Engineer: The target is the osmotically inducible protein OsmC from Alphaproteobacteria: MKIKLKPKTFGPVFAFFDPSKEVQYATTEISERTPHAPPGSPVDMLLASLAFCMVKSVEWAAKDQGETLLPFSVKVAGTKTPDLPWRVEVMEVTLFGGLVEDATATPQIAKLAKSICTVSNTLNCEISLTLEPKDG

The starting minibinder is: SSMSKAELEKAKAEAEQRIEEVHEEISKLMDGPGGLPSMAKEYEKLLKELKKAYDALEEVLDMMEAMQ

The predicted pose of the binder on its target:
């Protein structure tokens, strides 16, 4: 008989982009947003770093492709390995919203953003990116 | 015909699994080699599948709420 154990997780951490203000952060979709990463575990700070990098990478990708950026948010969550040495095995990134006014460009903007995200490219763990059209 | 609590919980789990599967397909699209025309068209198909899964989940949740 196999027993499946639920993996331990970190986060989520949310980062919110609005063109009129600095990037805001939260631990849920509805909690108070602040202009600094939420205090928490050191891994939560790492997740916040990736979330911020993705915000900037989407912003850069939209400008590079001549697209008009919409407000959007980024959710990052991590999955801990069950074995030693303890580490993050996977970080899951979700981009909420349409990202850009031209919906036909949305997937390419997201893909370009991931490819140029320095934090994502630096980390030695699996980083997945998905898109959610509903606002987060 | 009405569904039992067990049947509704199973339907809920199935809808949630489908949502997860669609998000995984979107993730594969982000990692894949496609260009703009093919990415946009495939993404549109995945959005339709995601909407179907969300609608199924919403229906189940409404039925579960009605049982309380």

Analyst: All structures and changes in binding here are predictions, not measurements.

Engineer: What does A40V do? The binder's Ala40, in its second helix, rests against the target's Thr104.

Analyst: It is predicted to bind worse, with no reliable placement on the target. A branched side chain may not fit where a methyl group did.

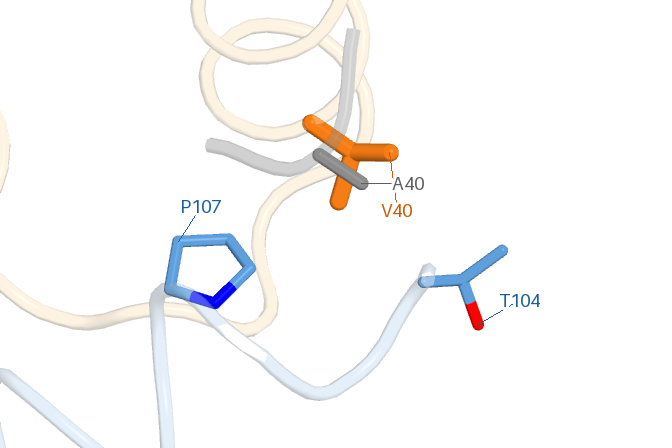
A40V near the target's Thr104 and Pro107, with the old side chain gray, the new one orange and target residues blue. Only one of the repeated predictions is pictured each time, with dashes for its possible hydrogen bonds; the text goes by what most predictions agree on, which may be fewer bonds.

Engineer: And Y54F? Further along that helix, Tyr54 hydrogen-bonds to the target's Glu132 and lies against it and Lys134.

Analyst: The calculation disfavors it and leaves the pose uncertain. Phenylalanine keeps the ring but lacks the hydroxyl, so hydrogen bonding probably matters here.

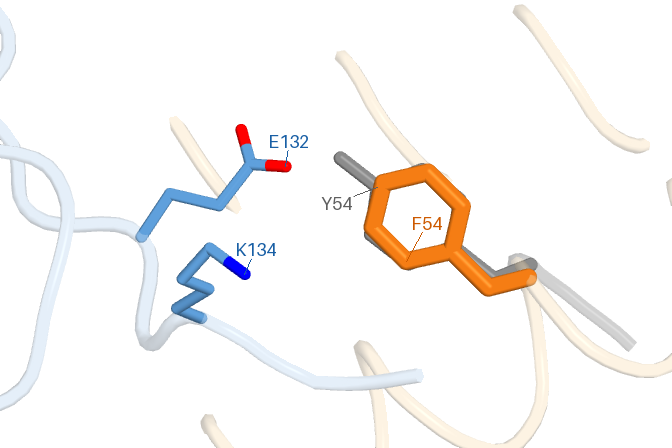
Y54F beside the target's Glu132 and Lys134.

Engineer: What about G34A? Gly34, in the loop between the binder's helices, only grazes the target's Lys111.

Analyst: That ranks far lower, with no dependable pose. The contacts don't explain it, though the turn may need backbone angles that suit glycine.

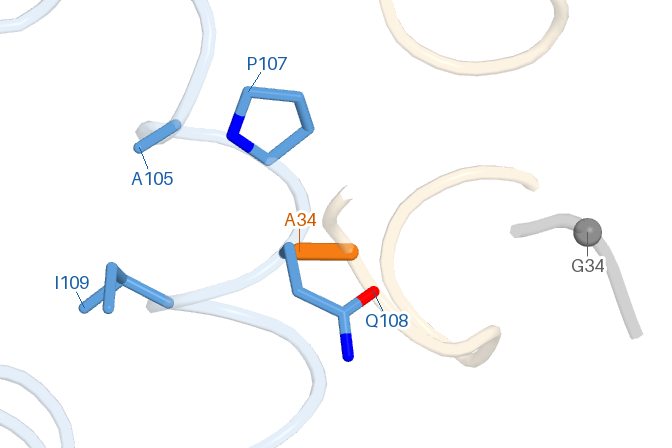
G34A with the target's Ala105, Pro107, Gln108 and Ile109.

Engineer: Take G32A/Y54H. The loop's Gly32 makes a backbone hydrogen bond to the target's Lys111, and Tyr54 bonds to its Glu132.

Analyst: This ranks higher and becomes the best design so far. Ala32 keeps the backbone bond, while His54 bonds to Glu132 and lies against it and Lys134. Histidine offers both a ring and a hydrogen-bonding group, which may suit this charged patch, but neither substitution can be credited alone.

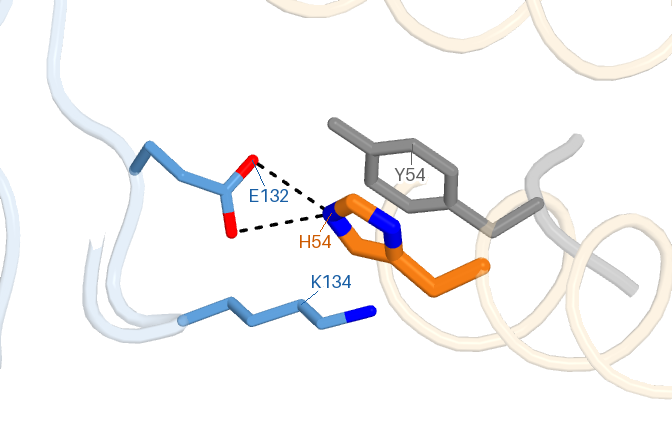
Y54H beside the target's Glu132 and Lys134.

Engineer: How does S27D/L29A/L36I fare? In the first helix, Ser27 hydrogen-bonds to the target's Leu129 backbone and Leu29 brushes its Lys111. Leu36, in the second, meets its Gln108.

Analyst: Predicted binding is much worse, and the pose is unresolved. Aspartate cannot donate a hydrogen bond as serine can, which is one possible cause.

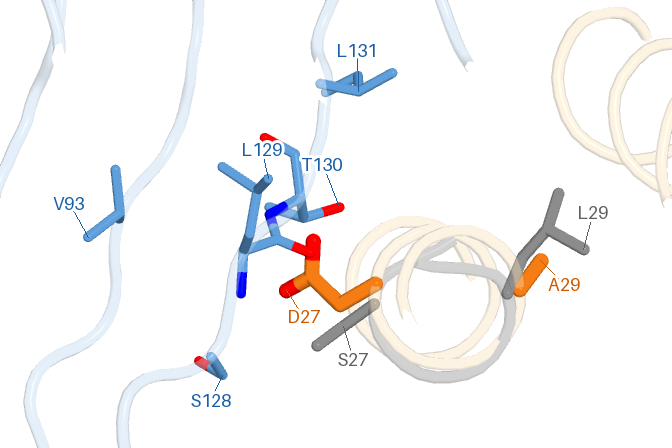
S27D and L29A near the target's Ser128, Leu129 and Thr130.

Engineer: And M30I/P33L/L50Y? Met30 nestles among the target's Pro107, Lys111, Leu129 and Leu131. Pro33 skims its Lys111, and Leu50 covers its Pro133.

Analyst: The set is strongly disfavored by the calculation, with no trustworthy placement. Branching at 30, a looser loop or bulk at 50 could each be responsible.

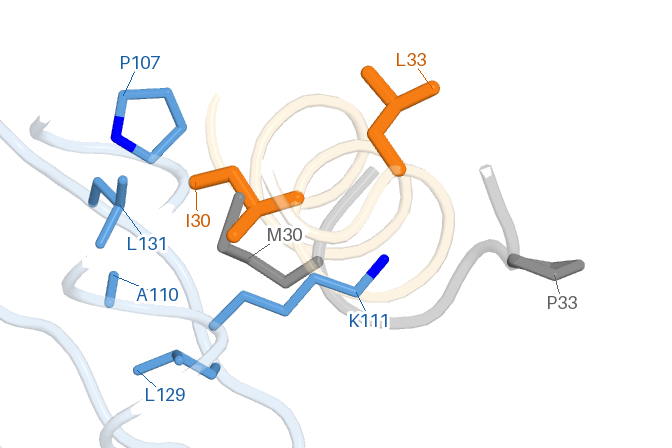
M30I and P33L with the target's Pro107, Lys111, Leu129 and Leu131.

Engineer: What of A32G/L50E? Ala32 bonds through its backbone to the target's Lys111, and Leu50 sits against its Pro133.

Analyst: It ranks far lower and finds no clear pose. Glycine made that bond in the starting design, so the likelier problem is a charge against the nonpolar proline ring.

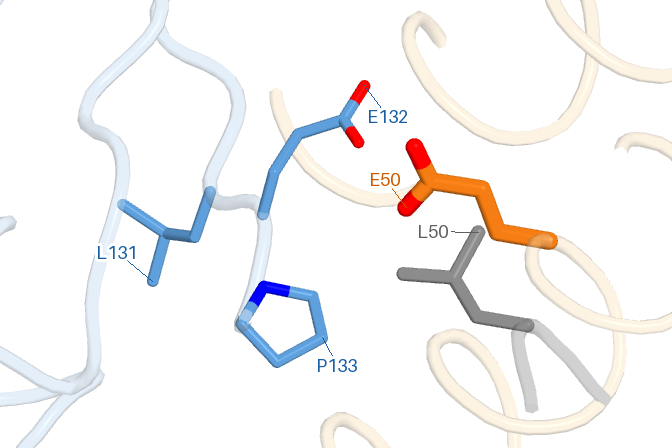
L50E near the target's Leu131, Glu132 and Pro133.

Engineer: Next is I26Y/A40K. Ile26 lies on the target's strand at Thr130 and Leu131, while Ala40 now lightly touches its Thr104 and Pro107.

Analyst: This variant is predicted to bind far worse, and its placement is uncertain. Both side chains grow, so crowding is plausible at either site.

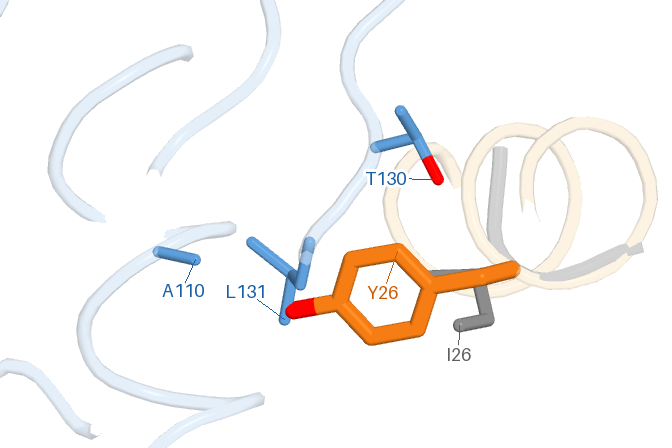
I26Y with the target's Ala110, Thr130 and Leu131.

Engineer: What happens with M30Q? Met30 sits between the target's helix, at Pro107 and Lys111, and its strand, at Leu129 and Leu131.

Analyst: The calculation strongly disfavors it, giving no reliable pose. Glutamine is similar in length, but burying its polar amide in this largely hydrophobic groove is probably costly.

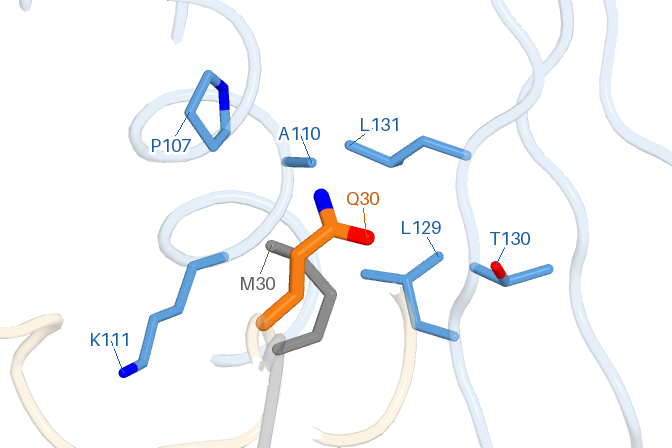
M30Q amid the target's Pro107, Lys111, Leu129 and Leu131.

Engineer: And M30L, replacing the same methionine in that groove?

Analyst: It is predicted to bind better and is carried forward. Leu30 contacts the target's Pro107, Ala110, Leu129 and Leu131, and its backbone hydrogen-bonds to Lys111. Leucine stays hydrophobic and is less flexible than methionine, so it may fill the groove at lower cost.

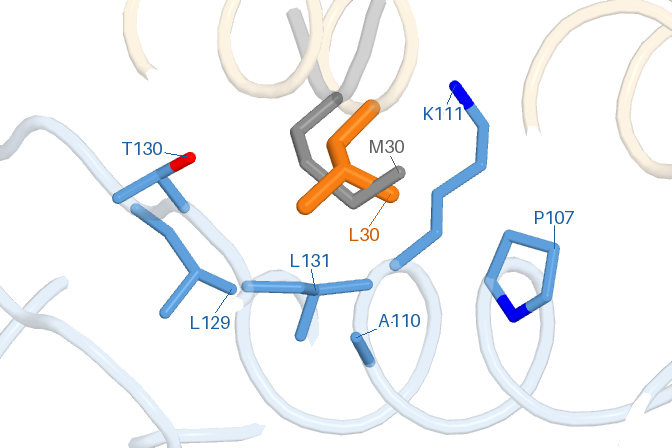
M30L amid the target's Pro107, Ala110, Lys111, Leu129 and Leu131.

Engineer: How about I26L/L50Q/E58I? Ile26 meets the target's Thr130 and Leu131, Leu50 meets its Pro133, and Glu58 forms a salt bridge with its Lys134.

Analyst: That ranks far below the best design so far, without a settled pose. It removes a charge pair, makes a nonpolar contact polar and reshapes another, and any of these could hurt.

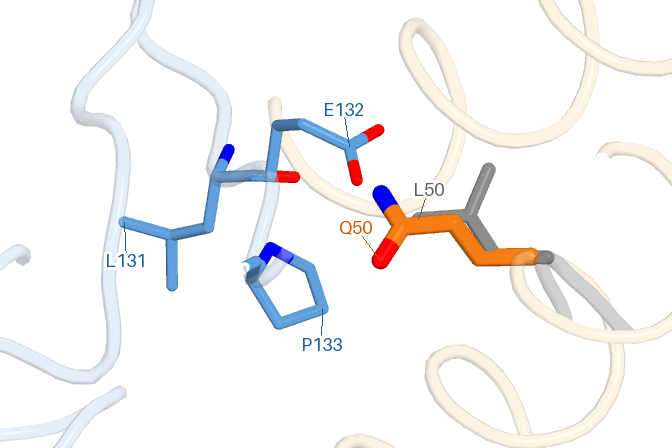
L50Q near the target's Leu131, Glu132 and Pro133.

Engineer: And L36V/M39I? Leu36 touches the target's Gln108, and Met39 stretches across its Pro107, Gln108 and Lys111.

Analyst: Binding is predicted to be much worse, with no convincing placement. Both replacements are shorter and branch next to the backbone, so they may reach less well or destabilize the binder's helix.

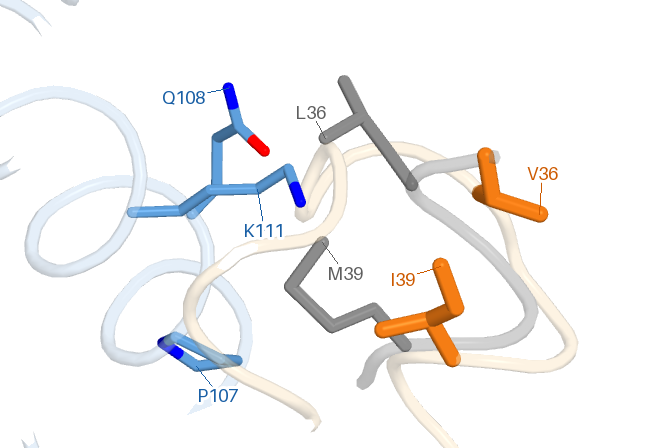
L36V and M39I facing the target's Pro107, Gln108 and Lys111.

Engineer: Consider A32Y/L36E. Ala32 has its backbone bond to the target's Lys111, and Leu36 leans on its Gln108.

Analyst: The pair is heavily disfavored by the calculation, and the pose is unclear. Tyrosine may crowd the loop, or the region around Gln108 may be unsuited to a negative charge.

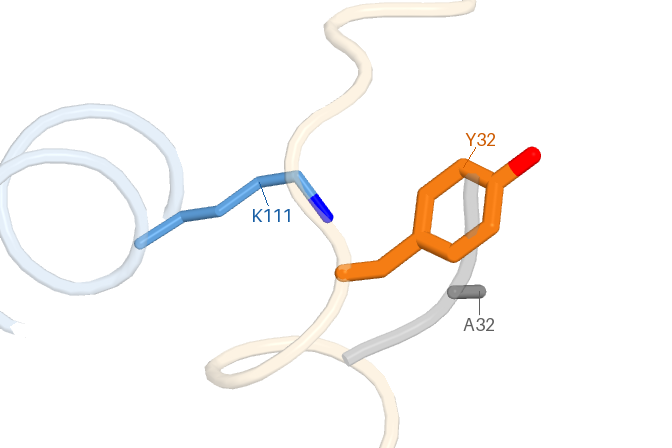
A32Y beside the target's Lys111.

Engineer: What about L29I/L36H/A40I? Leu29 grazes the target's Lys111, Leu36 contacts its Gln108, and Ala40 brushes its Thr104 and Pro107.

Analyst: It ranks much lower, with no dependable pose. Isoleucine at 40 is a suspect, since the smaller valine was already disfavored alone, but the other substitutions may contribute.

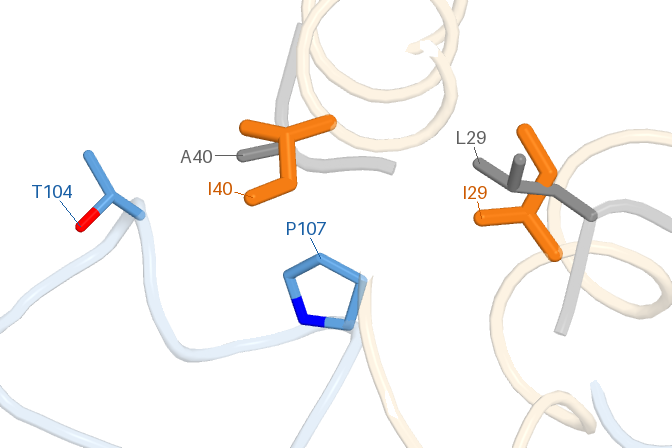
L29I and A40I, with the target's Thr104 and Pro107.

Engineer: Then I26Q/M39S/H54S? Ile26 lies against the target's Thr130 and Leu131, Met39 spans its Pro107, Gln108 and Lys111, and His54 bonds to its Glu132.

Analyst: This is predicted to bind far worse and cannot be placed reliably. Smaller or more polar side chains probably give up packing along much of the interface.

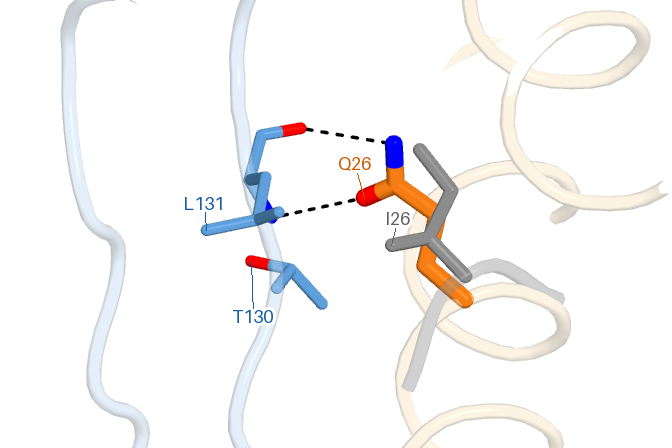
I26Q beside the target's Thr130 and Leu131.

Engineer: How does A32G/L36R/L50I do? Ala32 bonds to the target's Lys111, Leu36 rests on its Gln108, and Leu50 covers its Pro133.

Analyst: The calculation favors it, making it the best design so far. Arg36 forms salt bridges with the target's Glu67 and Asp102, hydrogen-bonds to Thr104 and lies along Ala105 and Gln108. Gly32 keeps the bond to Lys111 and Ile50 still covers Pro133, though Leu30 loses its backbone bond to Lys111. Arginine's reach into an acidic patch is the likeliest explanation, but no variant isolates it.

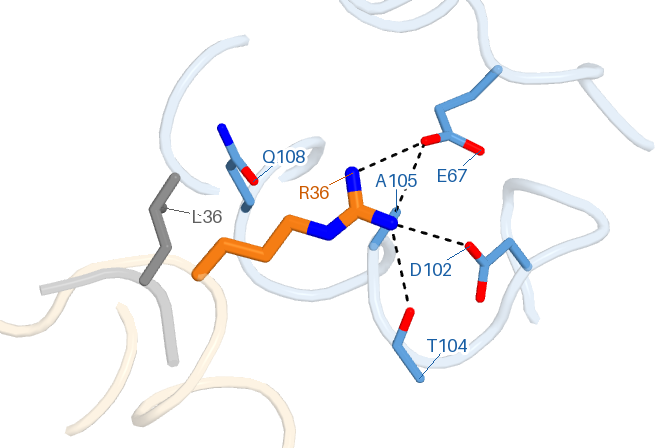
L36R with the target's Glu67, Asp102, Thr104, Ala105 and Gln108.

Engineer: And D31Y/M39L? Asp31 forms a salt bridge with the target's Lys114, while Met39 contacts its Pro107 and Lys111.

Analyst: That ranks far lower, leaving the pose in doubt. Tyrosine cannot supply the negative charge, and leucine may fit this surface less well than flexible methionine.

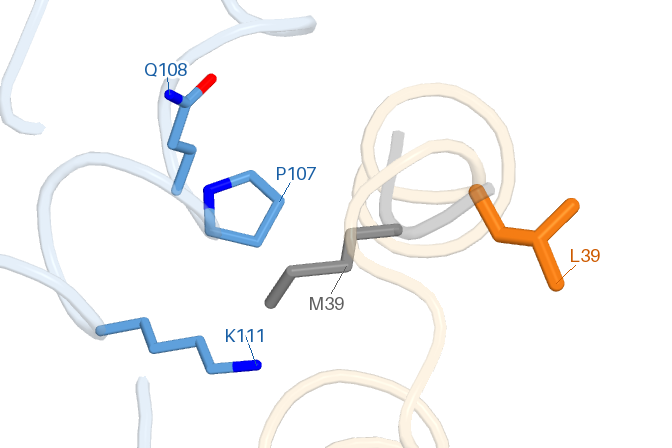
M39L facing the target's Pro107, Gln108 and Lys111.

Engineer: What does P33I/Y43A give? Pro33 just reaches the target's Lys111, and Tyr43 presses against its Thr106, Pro107 and Leu131.

Analyst: Much worse predicted binding, and no clear placement. Removing the ring probably leaves a gap in the middle of the interface, and losing proline may also alter the loop.

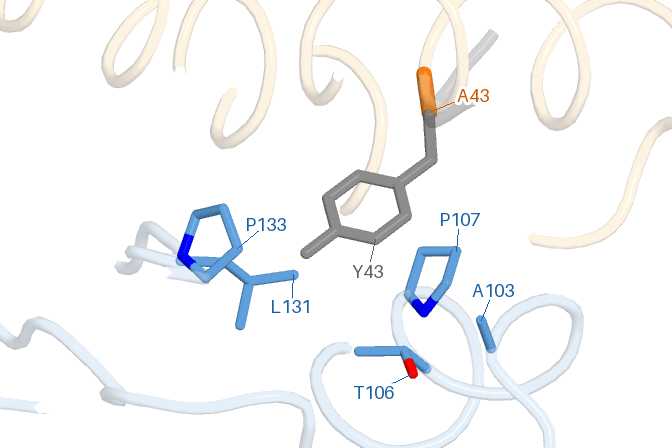
Y43A with the target's Thr106, Pro107, Leu131 and Pro133.

Engineer: And I26V/R36N/E58K? Ile26 meets the target's Thr130 and Leu131, Arg36 pairs with its Glu67 and Asp102, and Glu58 pairs with its Lys134.

Analyst: The calculation strongly disfavors this, with no reliable pose. Asparagine lacks arginine's charge and reach, lysine may repel Lys134, and valine offers less surface. Their effects can't be separated.

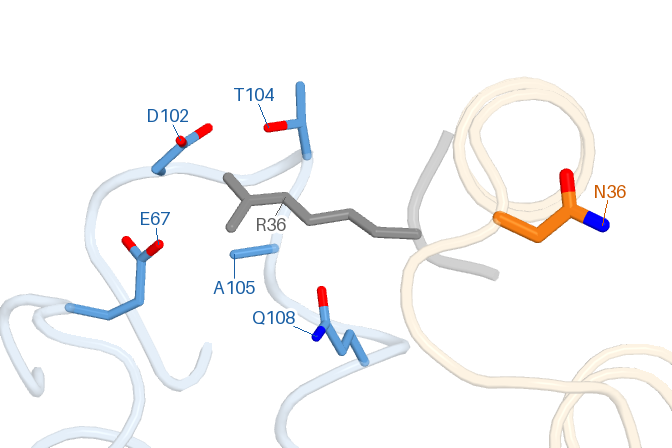
R36N near the target's Glu67, Asp102, Thr104 and Gln108.

Engineer: Which design is best overall?

Analyst: The one carrying M30L/L36R/L50I/Y54H, with Gly32 restored. It ranks far higher than the start, and its interface is predicted with confidence: SSMSKAELEKAKAEAEQRIEEVHEEISKLLDGPGGRPSMAKEYEKLLKEIKKAHDALEEVLDMMEAMQ

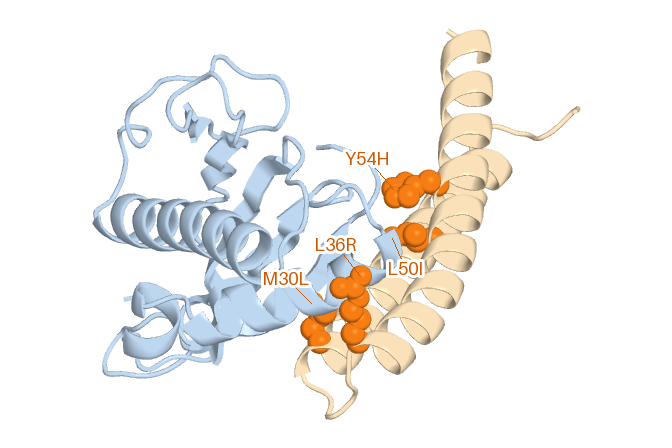
The final complex, with the target pale blue, the binder pale orange and side chains that differ from the start as orange spheres.

Engineer: What does this target want from a binder?

Analyst: The predictions favor a hydrophobic center on the target's Pro107, Leu129 and Leu131, supplied by the binder's Ile26, Leu30, Met39 and Tyr43. Nonpolar Leu47 and Ile50 extend it over the target's Pro133.

Around that center, they favor matched charges: the binder's Arg36 toward Glu67 and Asp102, Asp31 toward Lys114, and Glu58 toward Lys134. The binder's His23 and Ser27 hydrogen-bond along the target's strand, and position 54 seems to want a ring that can bond to its Glu132.

The clearest things to avoid in the binder are a polar residue at 30, more bulk at 40, a ring without a polar group at 54 and replacing Gly34. Polar residues at 50 and lost salt bridges also look unfavorable, though that evidence comes only from combined substitutions.